# Nanobody designs against a DUF1493 family protein

The target was a DUF1493 family protein from Bacteroidota, or possibly one domain of it.

Target sequence: MEKEFNELKLFLSEFWSYNITKIKEEYSLDDLGMYGDDKRDFLKAFFEKFDIDSEDMNYEKFCEPEIFNPLSFIFKKMKNEKIKIPINHLVSVIKKRKWFDPT

Starting nanobody, numbered sequentially rather than by an antibody scheme: QVQLQESGGGLVQPGGSLRLSCAASGDTDIINSIGWYRQSPGKQRELVATIDLFRKTNHVYSVKGRFTISRENAKNAWYLQMNSLKPEDTGVYYCHAVLLLERESWGQGTQVTVSS

This is the structural model for those sequences.
């Protein structure tokens, strides 16, 4: 568990200039500021980096359409309708090497 | 907590340029994205441009090609370069930060006036 979490934190820091000491397993990708196409691009890079079978991934369950105004009522409503992906779920996906939806 | 301070506003002629600055202080390593918003008298505050954690920029159509949002290499300052200014760009410009855990912070605003 901690090994895969540390590997994921290192990946996050290589992908972004992000302070990995602030990342906790219970945070979601939304908490880290990933929305829309950024979230989709991250997940694709994540599947490639960790050699994850992504056959069962349905991005529309998790990723908002591209909307530029983060304060708009419509964007905030769309975020509430999407399933959140916690960091600890991604750790579980790394261990399994296959995508499965978070509970 | 994160505090934001805007500067660089002022009076300028149509066709002129201004560069707005947003300086962040406090716990600045939790800033996920920065946006510039503006508010004209009698109107709602509207988005102008954003730059996110991945340095992806977005500009609203009315300013695209004229305004450019950017980030200082030292990470604690952001800029809005405003070129080819028009009277309709007049308003109070606010720096806005989206922080870790989707919290937010606003600056106090800086006045931009484009007038002959």
């Amino acid at each position: 568990m901690e090994k895969e979490f540390n590997e994921l934190k290192l990946f996050l820091s290589e992908f972004w200039s992000y302070n990995i000491t602030k990342i906790k397993e219970e945070y979601s990708l939304d908490d880290l500021g990933m929305y829309g196409d950024d979230k989709r691009d991250f997940l694709k890079a994540f599947f490639e980096k960790f050699d994850i079978d992504s056959e069962d991934m349905n991005y529309e369950k998790f990723c908002e359409p591209e909307i530029f105004n983060p304060l708009s009522f419509i964007f905030k409503k769309m975020k509430n309708e999407k399933i959140k992906i916690p960091i600890n779920h991604l750790v579980s996906v790394i261990k399994k090497r296959k995508w499965f939806d978070p509970t | 907590q994160v505090q934001l301070q805007e500067s660089g506003g002022g009076l300028v002629q149509p066709g002129g340029s201004l560069r707005l600055s947003c300086a962040a202080s406090g716990d600045t390593d939790i800033i996920n994205s920065i946006g510039w918003y503006r508010q004209s008298p009698g109107k709602q505050r509207e988005l102008v441009a954003t730059i996110d954690l991945f340095r992806k920029t977005n500009h609203v159509y009315s300013v695209k090609g004229r305004f450019t949002i950017s980030r200082e290499n030292a990470k604690n300052a952001w800029y809005l370069q405003m070129n080819s200014l028009k009277p309709e760009d007049t308003g109070v410009y606010y720096c806005h930060a989206v922080l870790l855990l989707e919290r937010e912070s606003w600056g106090q605003g800086t006045q931009v006036t484009v007038s002959s």

All structures and changes in binding described here were computed, not measured.

## Around the target's W16, D38 and G33

Predicted binding improved in the first candidate, which combined F54K in CDR2 with V98L in CDR3. The binder's F54 had rested against the target's F15, W16 and D38, and lysine kept only the W16 contact. Binder V98 had made no lasting contact, whereas the longer leucine reached the target's Y35. That added packing may have helped, as may a positive charge near acidic D38, but neither replacement was tested alone. Both were carried into the parent, the best design so far.

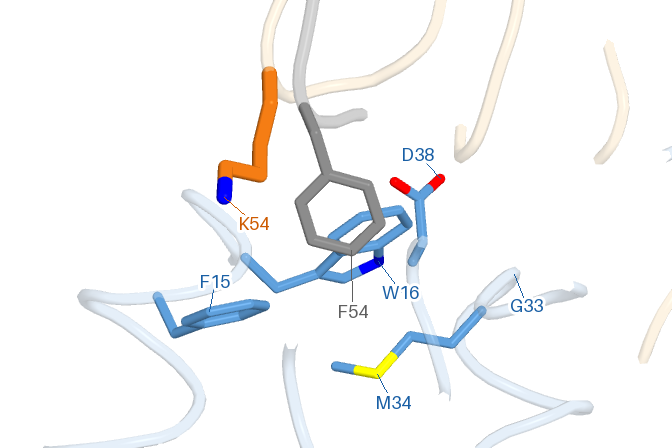
F54K beside target residues F15, W16, G33, M34 and D38, with the old side chain gray, the new one orange and the target's residues blue. In every panel, a dashed line is a polar contact in that particular model; only those that persist from model to model count as bonds in the text.

With K56N in CDR2, the modelled interface was likely worse than the parent's. The binder's lysine had formed salt bridges with the target's D38 and E66, while the shorter, neutral asparagine only grazed D38. Losing those charge pairs probably accounted for the decline, and K56 stayed.

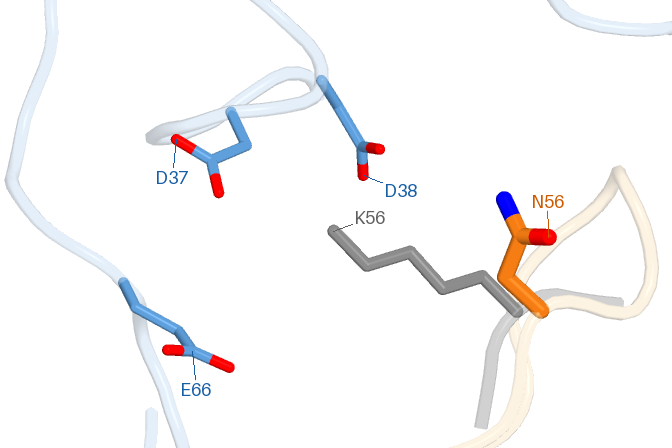
K56N with the target's D37, D38 and E66.

D29L and N32F, both in CDR1, were predicted to make the binder less potent. Binder D29 had hydrogen-bonded to the target's N19 and touched K22, but leucine held on to neither. Binder N32 had hydrogen-bonded to the target's Y18 and to the backbone of D31 and L32. Phenylalanine lay against the target's W16, L32 and G33 but could make none of those bonds. The pair appeared to trade polar contacts for too little packing, and was dropped.

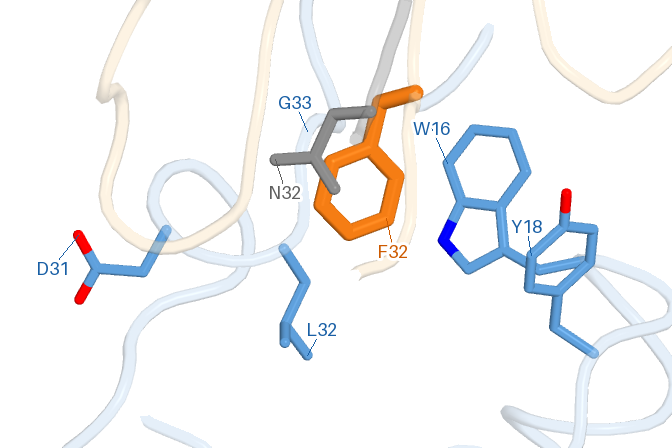
N32F among the target's W16, Y18, D31, L32 and G33.

## From the target's L71 to Y27 and G33

Computed binding improved after T57P in CDR2 and E104L in CDR3. Binder position 57 had no persistent target contact as either residue. Binder E104 had only brushed the target's L71, and leucine settled against it, a more natural partner for a hydrophobic side chain. The binder also shifted: its Y37 gained a hydrogen bond to the target's N69, and its K54 formed a backbone hydrogen bond with the target's S17, while CDR1 lost some contacts. Proline may have contributed by constraining the loop, so the gain belonged to the pair, which entered the parent.

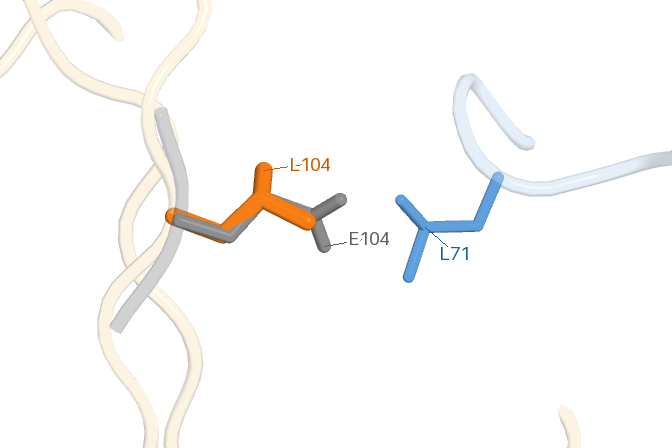
E104L next to the target's L71.

The predicted interface for L101W in CDR3 was likely poorer than the parent's. The binder's leucine had packed against the target's Y27 and D31, with a backbone-to-backbone hydrogen bond to D31. Tryptophan kept that bond and added one to Y27, but gave up the packing on D31. Its binder neighbors also suffered, with L100 leaving the target's Y27 and E102 losing its hydrogen bond to the target's Y35. The large ring seemed to disturb the loop, and L101 was retained.

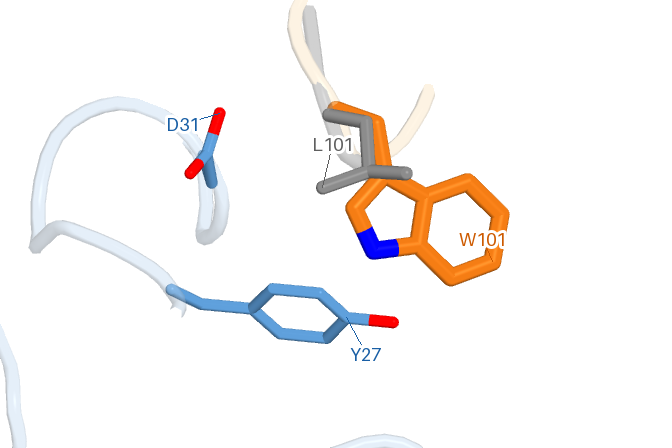
L101W with the target's Y27 and D31.

K54R together with L101A was expected to leave the binder less potent. Arginine preserved the backbone bond to the target's S17 and touched W16, but lacked the lysine's packing on Y18 and its salt bridge with D38. Alanine kept the backbone bond to the target's D31 and contact with Y27, yet no longer packed on D31. The binder's R55 also lost a salt bridge with the target's D41. Either replacement could have been responsible, and neither was kept.

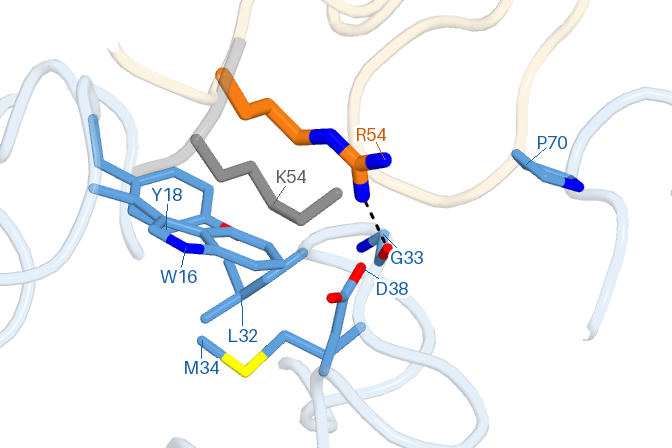
K54R amid the target's W16, Y18, L32, G33, M34, D38 and P70.

## CDR1 and CDR2 near the target's W16 to K22

Predicted binding remained comparable after D29E. Aspartate and glutamate each hydrogen-bonded to the target's N19, so the extra methylene apparently changed little. The parent kept D29.

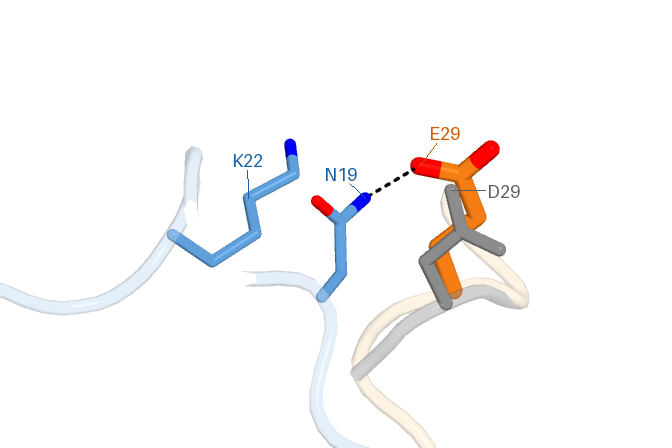
D29E near the target's N19 and K22.

For D52L in CDR2, the modelled interface was likely better than the parent's. The binder's aspartate had sat close to the target's D38, pairing like charges. Leucine removed that clash and packed on the target's W16. The binder's R55 gained packing on the target's F15 and D41, and its L100 on the target's Y18, although hydrogen bonds to the target's N69 and G33 were lost. Relief of repulsion and better hydrophobic contact plausibly both contributed. This candidate became the parent.

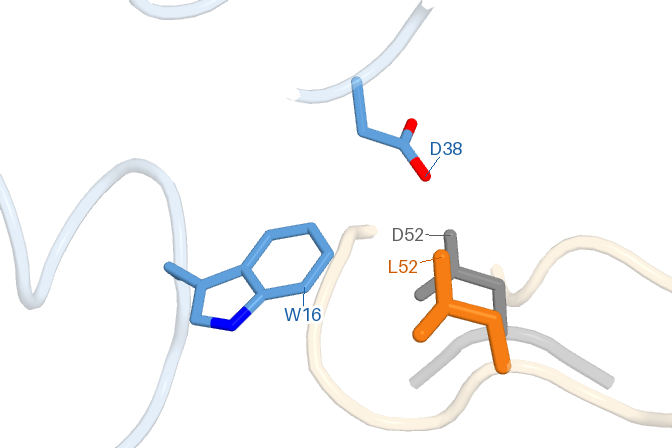
D52L with the target's W16 and D38.

K56Y was predicted to leave the binder about as potent as the parent. By this stage the binder's K56 no longer contacted the target consistently, and tyrosine did not either. That probably explained the contrast with K56N, which had removed intact salt bridges. New CDR1 contacts with the target's Y18 brought no clear benefit, and the replacement was not adopted.

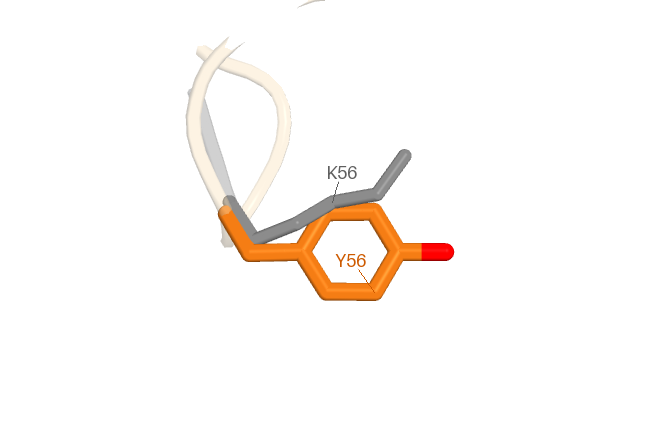
K56Y, with no target residue close enough to be drawn.

Computed binding deteriorated after N32Y. The binder's asparagine had hydrogen-bonded to the backbone of the target's L32 and G33; tyrosine instead packed against those residues and Y18. The binder moved, its L52 and K54 both came away from the target's W16, and the backbone-to-backbone bond with S17 broke. The site seemed to suit a small polar side chain better than a ring, so N32 stayed.

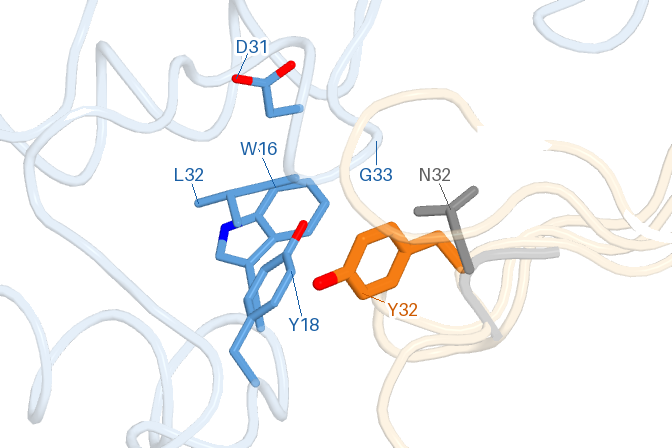
N32Y among the target's W16, Y18, D31, L32 and G33.

## The three loops around the target's Y18

With D29Q and L100I, the predicted interface was likely far worse than the parent's. Binder D29 had been only loosely in touch with the target, and glutamine hydrogen-bonded to the target's N19. Binder L100 had packed against the target's Y18, Y27 and L32, but isoleucine, which branches closer to the backbone, missed Y18. The binder's L52 also lost the target's W16, and its R55 stopped packing on the target's D41. Poorer shape fit at position 100 was a plausible cause, though it could not be separated from the lost charge at 29. Both were discarded.

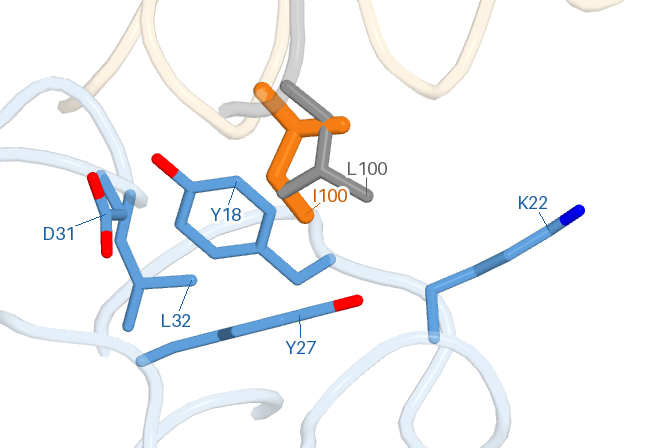
L100I with the target's Y18, K22, Y27, D31 and L32.

K54N was expected to render the binder less potent. Asparagine kept the backbone-to-backbone bond with the target's S17 and the packing on Y18, and added hydrogen bonds to the backbone of the target's L32 and G33. However, it lost the lysine's contact with the target's W16, as did binder L52, and binder R55 slipped off the target's F15. The new bonds apparently did not repay the lost aromatic packing, and K54 remained.

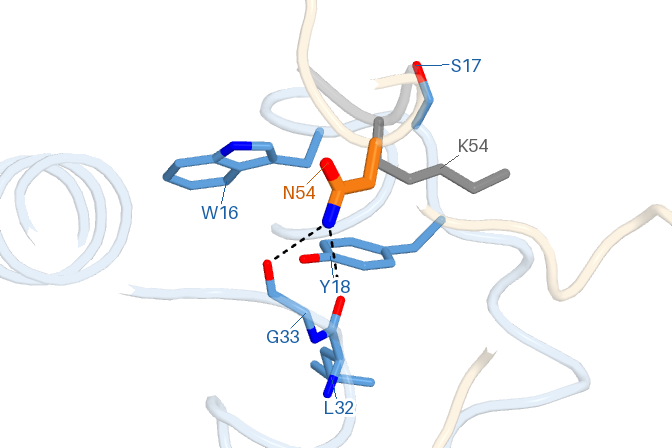
K54N beside the target's W16, S17, Y18, L32 and G33.

Predicted binding deteriorated sharply after I31W in CDR1. The binder's isoleucine had made only glancing contact with the target's Y18, and with tryptophan the binder could not be placed reliably on the target. The contacts did not explain this, although the bulky ring may have upset the loop's shape. The parent was unchanged.

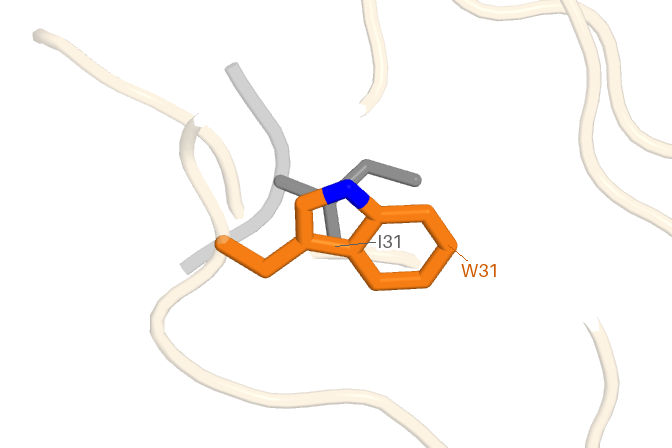
I31W, with no target residue near enough to be shown.

The modelled interface for D29Y with N32Y was likely much poorer than the parent's. Tyrosine at binder position 29 found no stable partner. At position 32, packing on the target's Y18, L32 and G33 again took the place of hydrogen bonds to its backbone. The binder shifted, costing its K54 a hydrogen bond to the target's S17 and its R55 the contact with the target's F15. The drop exceeded that for N32Y alone on the same parent, suggesting that D29Y added to it. Neither was carried forward.

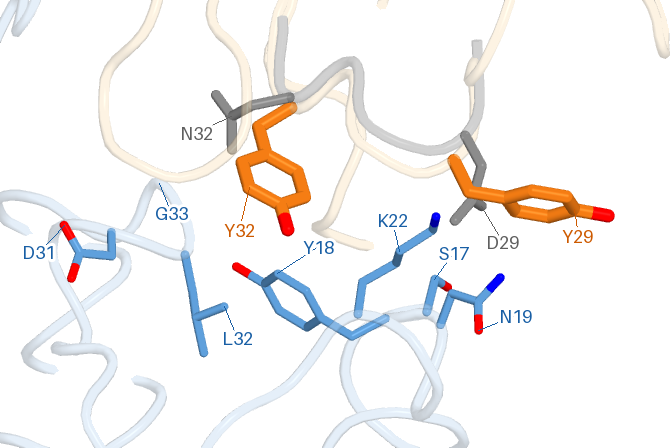
N32Y and D29Y with the target's S17, Y18, N19, K22, D31, L32 and G33.

K54R on its own was predicted to leave the binder equally potent. Like lysine, arginine packed on the target's W16 and Y18 and hydrogen-bonded with S17, so either long, basic side chain seemed to fit. This cast suspicion on L101A in the earlier pairing, though that candidate had a different parent. Lysine was kept.

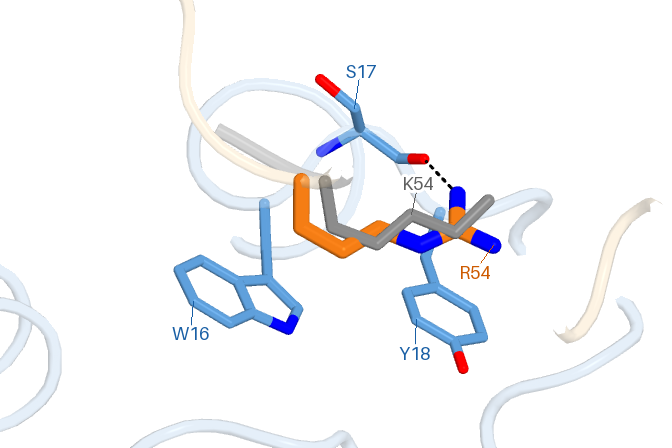
K54R against the target's W16, S17 and Y18.

## CDR3 at the target's D30 and Y35

Computed binding deteriorated greatly after E102G. The binder's glutamate had lain near the like charges of the target's D30 and D31, but it had also packed on D30 and hydrogen-bonded to the target's Y35. Glycine retained only a faint contact with D31. The lost interactions, perhaps along with a more flexible loop, seemed to outweigh any relief from repulsion. E102 stayed.

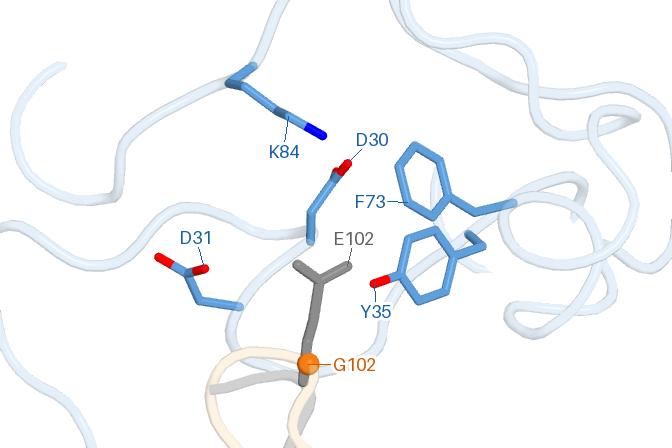
E102G with the target's D30, D31, Y35, F73 and K84.

## The interface as a whole

The best design was the D52L candidate, which also carried F54K, T57P, V98L and E104L. It was predicted to bind far better than the starting nanobody, and its interface was modelled with confidence.

Final sequence: QVQLQESGGGLVQPGGSLRLSCAASGDTDIINSIGWYRQSPGKQRELVATILLKRKPNHVYSVKGRFTISRENAKNAWYLQMNSLKPEDTGVYYCHALLLLERLSWGQGTQVTVSS

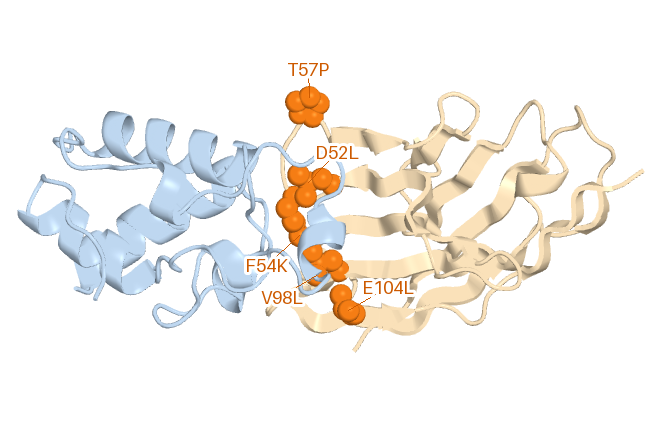
The whole final complex, with the target pale blue, the binder pale orange and the side chains that differ from the start shown as orange spheres.

The predictions favored a CDR2 that covered the target's F15, W16 and Y18. That meant leucine at binder position 52, rather than an acid near the target's D38, and lysine or arginine at 54, whose backbone bonded to the target's S17. Binder R55 supplied salt bridges to the target's D38 and D41, while K56 seemed to matter only when the pose let it reach acidic partners.

In CDR3, the predictions favored leucine at 100 against the target's Y18, Y27 and L32, leucine at 101 against its Y27 and D31, and glutamate at 102 bonded to its Y35. The leucines at 98 and 104 arrived in favorable pairs but were not among the final design's main contacts. In CDR1, the preference was for asparagine at 32, bonded to the target's backbone, and either acid at 29. Binder D27 and I30 met the target's K22, and framework Y37 met the target's L71, though none of these was varied.

The changes to avoid, on these predictions, were aromatic rings at binder position 32, tryptophan at 31 or 101, a short side chain at 54 and glycine at 102. D29Q with L100I, and L101A, warranted caution, although they were tested only in pairs.